# Nanobody contacts with a type VI secretion protein

A tryptophan on a β-strand marked one edge of the binding site on the target, a type VI secretion protein from Pseudomonadota. The site also included a loop with two adjacent phenylalanines and several charged side chains. All structures and binding effects described here were computed, and none was measured.

Target sequence: MSARLFLTFGFALLAGCSFFGPKVDLDSLTLDVAPKANDDTPIAVDFIAVNDPDLLKQLSGISARQWFAEREQYQRDYRQLMSVWGLELVPGQFIDRQPFPLGGKRAAGLLVFASYNTPGAHRLRLDDQSDAWLKFDSREMSLVSKEN

Starting binder, a 125-residue nanobody: QVQLVESGGGLVQAGGSLRLSCAASGRTDNIIGVGWFRQAPGKEREFVAAIILITGSIYYADSVKGRFTISRDNAKNTVYLQMNSLKPEDTAVYYCAAETVDDEDDYGPDVNIYWGQGTQVTVSS

Predicted structure:
């Protein structure tokens, strides 16, 4: 299929065109929340597949606090350029191989925001892996994955 | 679904100019972006330029910045690629592509890509 030939066109990613942006490869998530994480309060987590290089750059410069405060407006302004899925996690929760609903969406990038109470961006850019393990520690989330 | 027809290709001397057109017909109300790509013999298809219709954002490949200009005429459902200062390296089949939102789910749009048939551009030295 010609679409797979476009996916092998990797150096065009520096040009930043969403028209050949890869589809999100991520199929499943493991979500691993430490006991008493986030001062023993729930954590809202939003995943965003962003199909526009400028929007991706803009969102890569904001914090989770700003995202959660402004996400309705972002979705009104850019509805056709992003897909959003989120859930709420509780301290001590472990979810094994949660199916990822944004798999297969066209995107220039995939971002994650977590609503920690502490200061910080609380934002991750996910790689093009089929599975990801996200650890939500006391004050920050991280990706537990194989090294590149 | 959308159909795309490119025109304006041809043979031109190095340093010359051409203007490509991409006319959209069929279902056009769901187009969110239009781009130009090119493929030289024996090479992979490469990005040239794109316009995101819903934001107006414009993108160019580094190899064409300053020489090529993408523009649109919404009344005619047509996107143009003005190609100036052409080089032999620009020789390729040029394809128009459209990103469309064909459906939406609870999480966001399902975006598909539709391609034109291509138009040959040949730049002689």
């Amino acid at each position: 299929m010609s679409a797979r030939l476009f996916l092998t066109f990797g150096f065009a990613l520096l040009a930043g065109c969403s028209f050949f942006g890869p589809k999100v490869d991520l199929d499943s998530l493991t979500l691993d929340v430490a006991p008493k994480a986030n001062d023993d309060t729930p954590i809202a987590v939003d995943f965003i597949a962003v199909n526009d290089p400028d929007l991706l750059k803009q969102l890569s410069g904001i914090s989770a606090r700003q995202w959660f405060a402004e996400r309705e407006q972002y979705q009104r302004d850019y509805r056709q350029l992003m897909s959003v899925w989120g859930l709420e996690l509780v301290p001590g929760q472990f979810i094994d191989r949660q199916p990822f609903p944004l798999g297969g969406k066209r995107a220039a990038g995939l971002l994650v925001f977590a609503s920690y109470n502490t200061p910080g961006a609380h934002r991750l850019r996910l790689d093009d892996q089929s599975d990801a393990w996200l650890k939500f520690d006391s004050r920050e989330m991280s990706l537990v994955s194989k090294e590149n | 679904q959308v159909q795309l027809v490119e025109s304006g290709g041809g043979l031109v001397q190095a340093g010359g100019s051409l203007r490509l057109s991409c006319a959209a017909s069929g279902r056009t109300d769901n187009i969110i972006g239009v781009g130009w790509f090119r493929q030289a013999p024996g090479k992979e298809r490469e990005f040239v330029a794109a316009i995101i219709l819903i934001t107006g954002s414009i993108y160019y490949a580094d190899s064409v910045k300053g020489r090529f200009t993408i523009s649109r005429d919404n009344a005619k459902n047509t996107v143009y690629l003005q190609m100036n200062s052409l080089k032999p390296e620009d020789t390729a089949v040029y394809y128009c592509a459209a990103e469309t939102v064909d459906d939406e789910d609870d999480y966001g749009p399902d975006v598909n890509i539709y391609w034109g048939q291509g138009t040959q551009v040949t730049v002689s030295s």

Residues were numbered sequentially along each chain rather than by an antibody scheme. Every change was made in the binder, and each variant was built on and compared with the best design so far, initially the starting nanobody.

## The charged edge and neighboring loops

V101A+E104N+D105A altered CDR3, where Val101 packed against target Gln80, and Glu104 and Asp105 formed salt bridges with target Arg79 and Lys105, respectively. The calculation disfavored this variant. Ala101 still reached Gln80, but neither Asn104 nor Ala105 held a steady contact. Losing the charge pairs was a likely cost, although the changes were not separated.

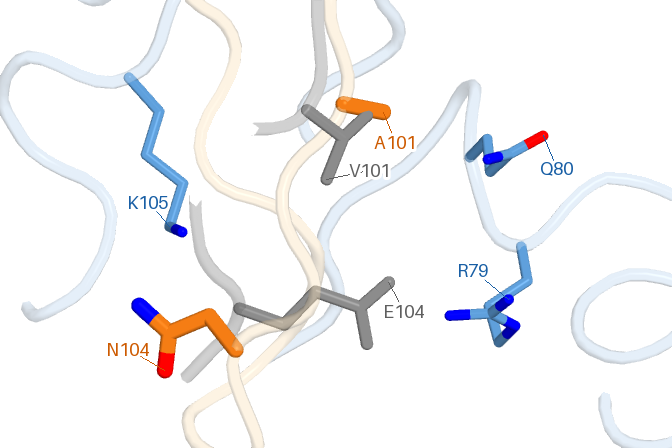
V101A and E104N near target Arg79, Gln80 and Lys105, with old side chains in gray, new ones in orange and target residues in blue, as in all close-ups. These views use one predicted model apiece and draw its polar contacts as dashes; the text goes by what most predictions agree on, which may be fewer bonds.

G35F+D110S+I113K replaced Gly35 in CDR1, which had no steady target contact, along with CDR3 Asp110, paired with target Lys105, and Ile113, packed against target Arg106. It was strongly disfavored, and the binder could not be placed reliably. A lysine beside Arg106 may have been repelled, or the new phenylalanine may have lacked room.

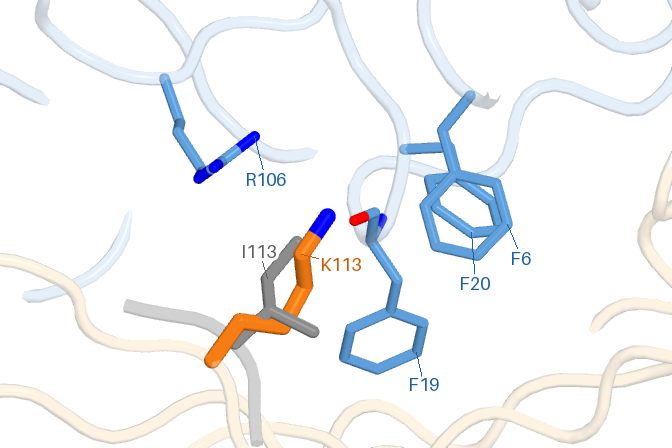
I113K, overlaid on the earlier design's pose, with target Phe19, Phe20 and Arg106.

In I52R+D105N, CDR2 Ile52 had rested on target Phe19 and Leu81, and Asp105 had paired with target Lys105. The calculation disfavored the pair by a wide margin. Arg52 gained a salt bridge to target Asp52 and a hydrogen bond to the Asn51 backbone, while Asn105 only grazed Lys105. The new polar contacts apparently did not repay the lost hydrophobic packing and charge pair.

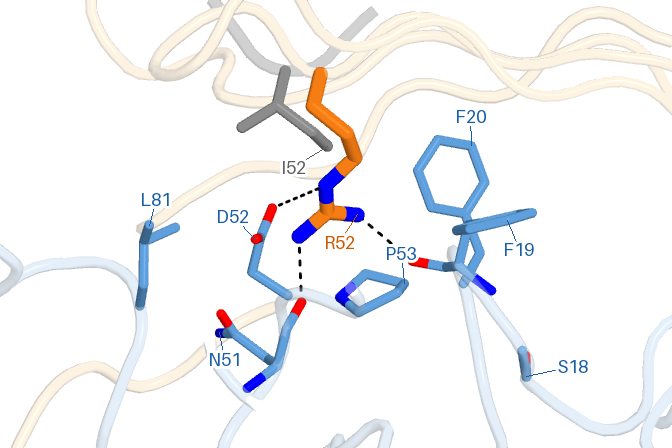
I52R among target Phe19, Asn51, Asp52 and Leu81.

## The Trp85 patch and adjoining contacts

G33A+Y107F changed a CDR1 glycine with no steady contact and CDR3 Tyr107, which packed on target Trp85, Pro101 and Leu102 and made a backbone-to-backbone hydrogen bond with Val84. This variant was heavily disfavored. Phe107 kept all those contacts and Ala33 added packing on target Phe20, so the contacts did not explain the result.

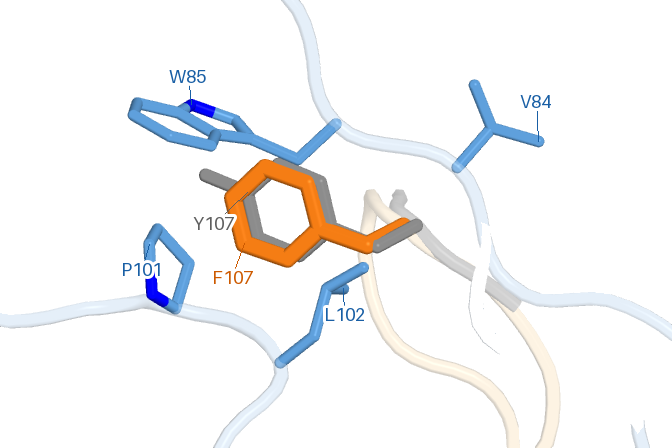
Y107F beside target Val84, Trp85, Pro101 and Leu102.

Y107W+G108K+P109A replaced that tyrosine and the next two residues. Gly108 and Pro109 had both made backbone hydrogen bonds to target Lys105, and Pro109 also lay against Gln80. The calculation strongly disfavored the variant and gave no dependable binding arrangement. Glycine and proline have unusual backbone preferences, so replacing both may have reshaped the loop.

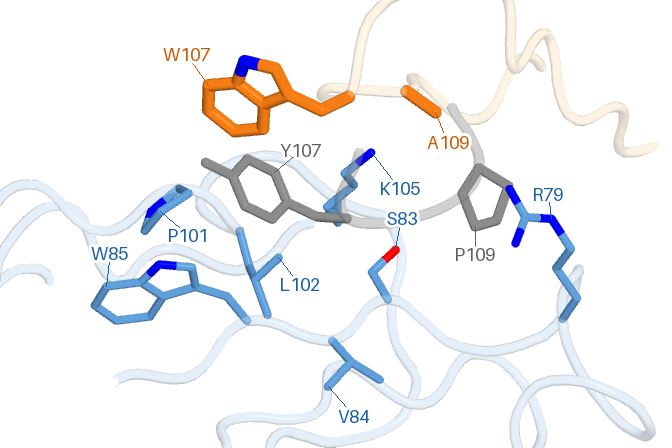
Y107W and P109A, overlaid on the earlier design's pose, near target Trp85, Pro101 and Lys105.

D105E+Y107F+V111F lengthened the acid paired with target Lys105, removed the hydroxyl from the ring on Trp85, and enlarged Val111, which packed on target Arg106. It too was strongly disfavored. The modelled placement was uncertain, leaving no contacts from which to identify a cause.

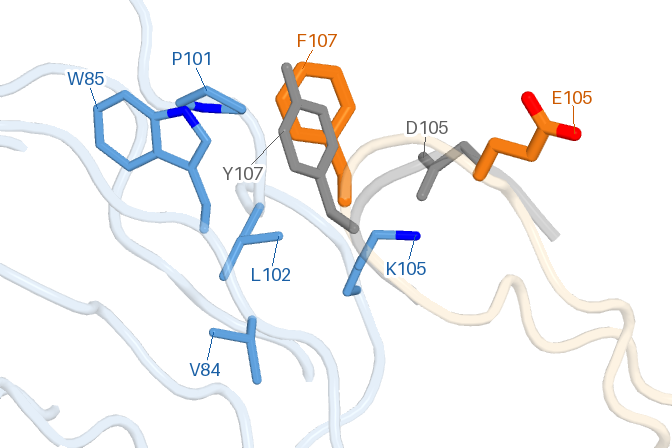
Y107F and D105E with target Trp85, Pro101, Leu102 and Lys105.

I32V+E99L shortened CDR1 Ile32, which lay on target Gln80, and replaced CDR3 Glu99, which only brushed target Phe19, Asn51 and Arg106. The calculation disfavored it by a large margin. Val32 retained Gln80 and Leu99 packed on Phe20, while binder Tyr59 lost a hydrogen bond to target Asp54. These modest shifts did not readily account for so large a decline.

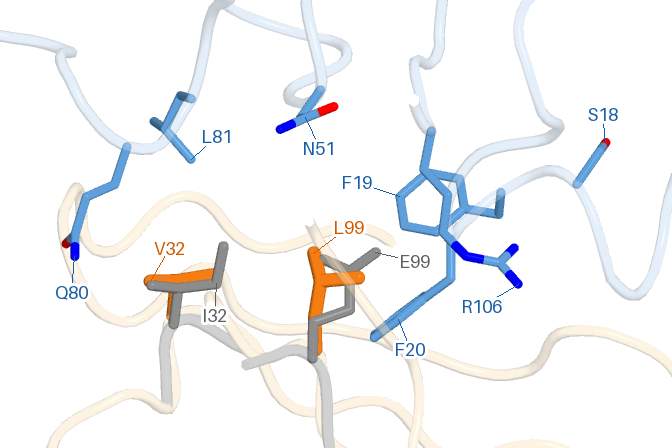
E99L and I32V near target Phe19, Phe20, Gln80 and Arg106.

I51V+E104S+P109I involved CDR2 Ile51, which had no steady contact, Glu104, paired with target Arg79, and Pro109, which met target Gln80 and Lys105. The variant was heavily disfavored, with no reliable model of the complex. Loss of the acid or of the proline's backbone constraint could have contributed.

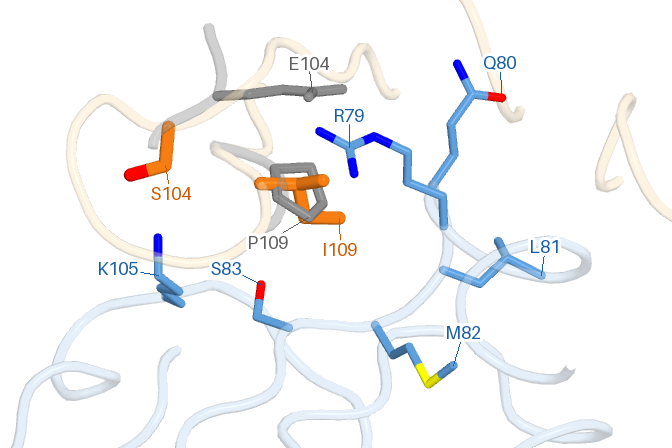
P109I and E104S near target Arg79, Gln80 and Lys105.

Y107F+G108Y changed the ring on the target's Trp85 patch and the glycine whose backbone bonded to target Lys105. Again the calculation strongly disfavored the variant and could not position it with confidence. A bulky residue may not have suited the backbone shape at 108, though that change was not tested alone.

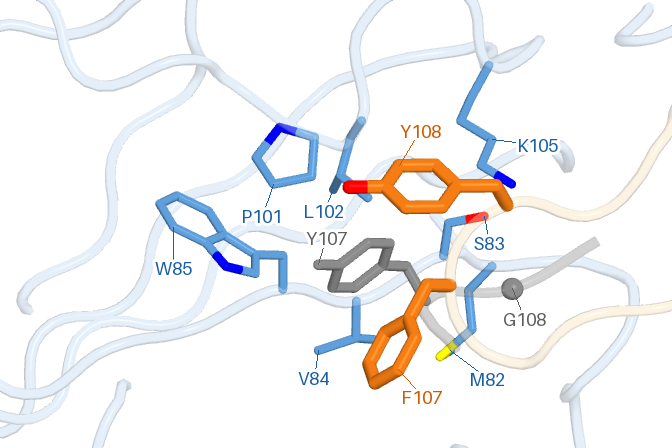
Y107F and G108Y, overlaid on the earlier design's pose, near target Val84, Trp85 and Lys105.

I52L+D105S+Y107F altered the binder's contacts with target Phe19 and Leu81, with Lys105, and with the Trp85 patch, respectively. It was strongly disfavored and yielded no trustworthy placement. Every variant containing Y107F had fared poorly, but always alongside other changes, so a role for the tyrosine hydroxyl remained unproven.

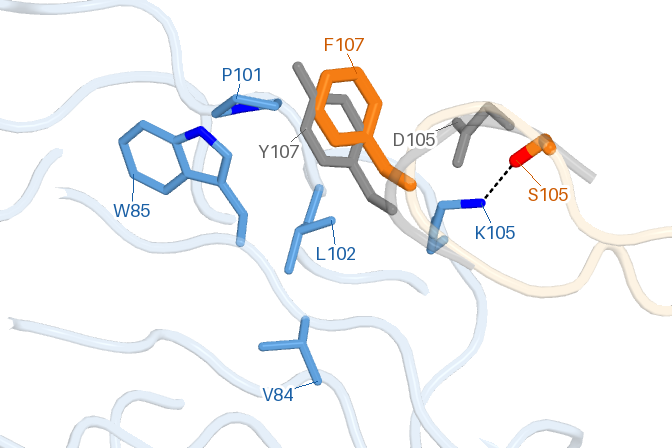
Y107F and D105S with target Trp85, Leu102 and Lys105.

## Around Phe19 and Phe20

A50T enlarged a CDR2 alanine that packed against target Phe19. This single change was disfavored by the calculation. Thr50 packed on Phe20 instead, and binder Ser57 gained a hydrogen bond to target Asp54. A branched, partly polar side chain probably fitted beside the aromatic rings less well than a methyl group.

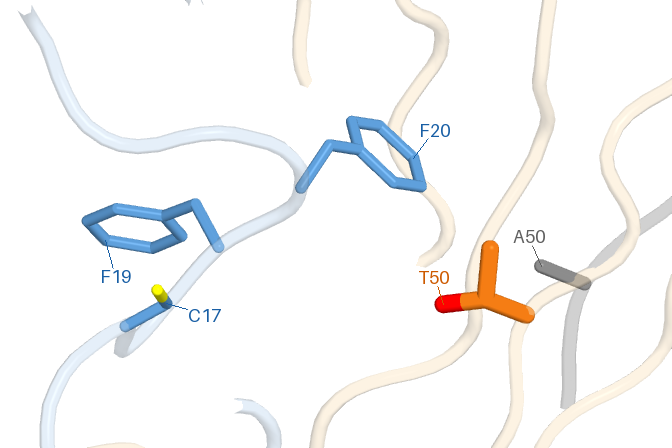
A50T beside target Cys17, Phe19 and Phe20.

A50L+P109Y put larger residues in place of the same alanine and of the proline that met target Gln80 and Lys105. The calculation heavily disfavored the combination, and its binding position remained unresolved. Crowding at 50 would have been consistent with the threonine result, but the loss of Pro109 was equally plausible as a cause.

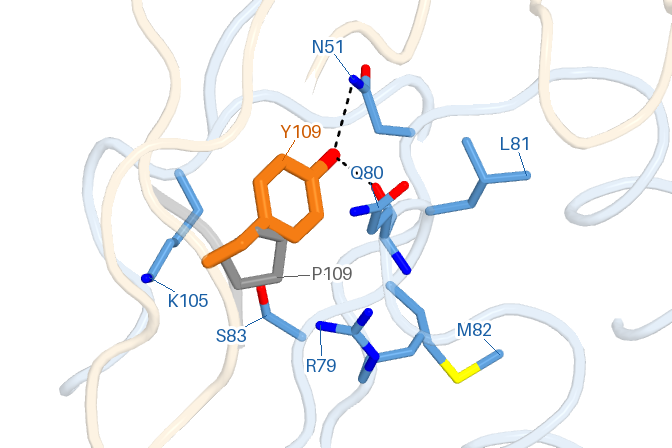
P109Y near target Arg79, Gln80 and Lys105.

## CDR3 between Trp85 and Arg106

Y107K, on its own, replaced the ring that lay on target Trp85, Pro101 and Leu102. It was strongly disfavored. Lys107 made only glancing contacts, and the backbone bond to Val84 disappeared. Binder Glu104 and Asp105 also lost their salt bridges, although Asp103 picked up target Arg79. The tyrosine therefore appeared both to cover a hydrophobic patch and to position the surrounding loop, which a flexible, charged chain could not do.

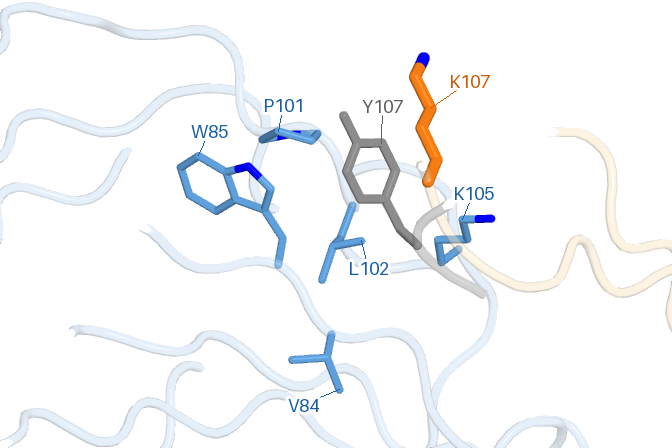
Y107K with target Trp85, Pro101, Leu102 and Lys105.

D110E+V111Y lengthened the aspartate paired with target Lys105 and replaced the valine on target Arg106. The calculation favored this variant, which became the best design so far. Glu110 scarcely reached Lys105, but Tyr111 packed on Asn51 and Arg106 and hydrogen-bonded to the Gln80 backbone. A ring with a polar tip may have suited this polar surface well enough to outweigh the lost salt bridge, though neither change was isolated.

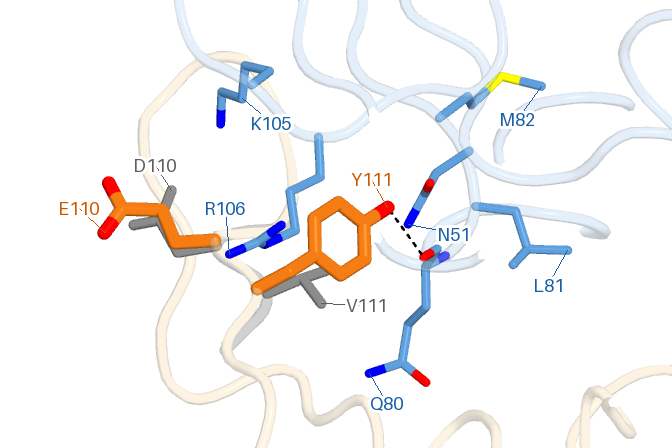
V111Y and D110E among target Asn51, Gln80, Lys105 and Arg106.

## CDR2 and the Leu81 surface

I54P, added to the design carrying D110E+V111Y, replaced a CDR2 isoleucine that packed on target Leu81. It was favored by the calculation and carried forward. Pro54 kept that contact, while binder Ile52 gained packing on Leu81 and Ser57 on target Asp54. Proline may have steadied the loop in a shape that seated its neighbors better.

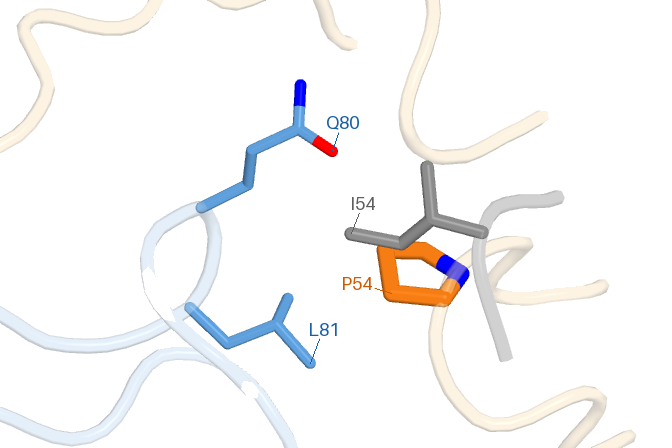
I54P beside target Gln80 and Leu81.

I52V+L53Y+E99M followed. At this stage Ile52 packed on target Phe19, Asp52 and Leu81, Leu53 had no steady contact, and Glu99 lay on target Phe20 and hydrogen-bonded to Asn51. The calculation favored the variant, and all three changes were retained. Val52 kept the same partners, Tyr53 made no steady contact, and Met99 packed on Phe19, Phe20 and Arg106. Nearby packing shifted, with Phe19 gaining binder Ile32 and losing Phe47 and Ala50. Methionine's flexible, unbranched chain may have fitted the rings better than leucine had in I32V+E99L, but the accompanying changes differed.

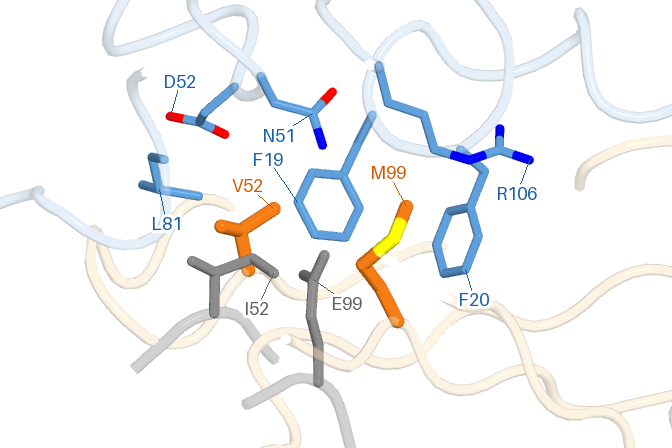
I52V and E99M with target Phe19, Phe20, Leu81 and Arg106.

A50V+V52T+Y107K changed Ala50, now on target Phe20, Val52, on target Phe19, Asp52 and Leu81, and Tyr107, on the Trp85 patch. The calculation disfavored it by a wide margin. Val50 touched Gly16 and Phe20, Thr52 kept only Phe19, and Lys107 traded the patch for a backbone hydrogen bond to Lys105. Binder Asp105 again lost its salt bridge. Given its earlier effect alone, Y107K probably explained much of the decline.

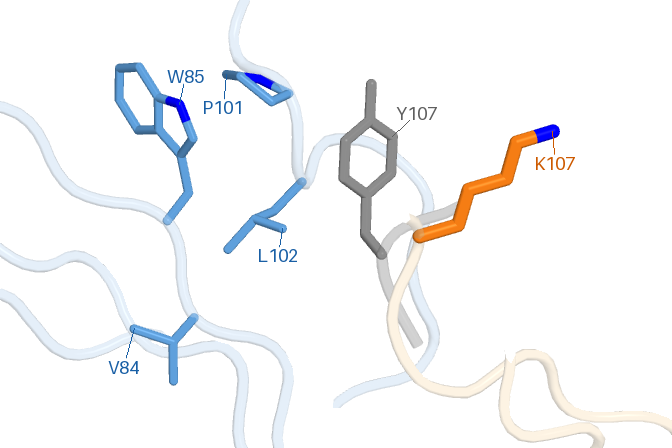
Y107K against target Val84, Trp85, Pro101 and Leu102.

## The interface as a whole

The best design overall carried I52V+L53Y+I54P+E99M+D110E+V111Y. The calculation strongly favored it over the starting nanobody, and its interface was predicted with confidence.

Final sequence: QVQLVESGGGLVQAGGSLRLSCAASGRTDNIIGVGWFRQAPGKEREFVAAIVYPTGSIYYADSVKGRFTISRDNAKNTVYLQMNSLKPEDTAVYYCAAMTVDDEDDYGPEYNIYWGQGTQVTVSS

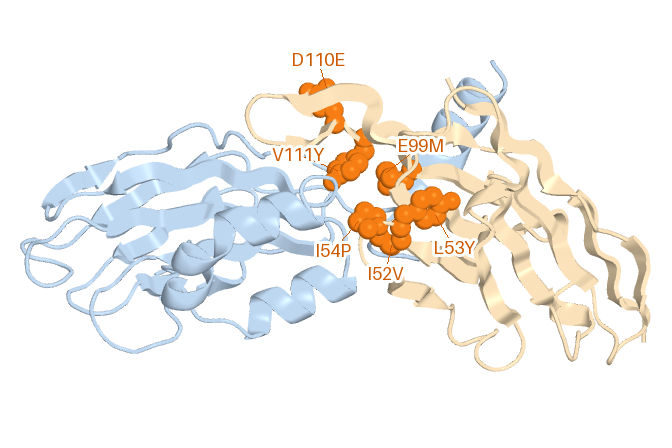
The final complex, with the target in pale blue, the binder in pale orange and side chains that differ from the start as orange spheres.

In CDR3, the predictions favored keeping Tyr107 on the target's Trp85 patch, followed by Gly108 and Pro109 with their backbone bonds to target Lys105. Acids at binder positions 104 and 105 complemented target Arg79 and Lys105, whereas the salt bridge from 110 was dispensable in the presence of Tyr111. That tyrosine reached across target Asn51, Arg106 and the Gln80 backbone.

Around target Phe19, Phe20 and Leu81, the predictions favored well-fitted nonpolar side chains: a small Ala50, valine or isoleucine at 52, Pro54 and Met99, supported by Ile32, Phe37 and Ile113. Binder Thr55, Ser57 and Tyr59 supplied hydrogen bonds to the target's acidic Asp52 and Asp54. Among the retained changes, only I54P showed a predicted benefit on its own.

The clearest changes to avoid were lysine at 107 and threonine at 50, each disfavored alone. Evidence from combined changes also argued against further bulk at 50, polar or charged residues at 52, neutralizing the acids at 104 and 105, and altering the Tyr107–Gly108–Pro109 segment.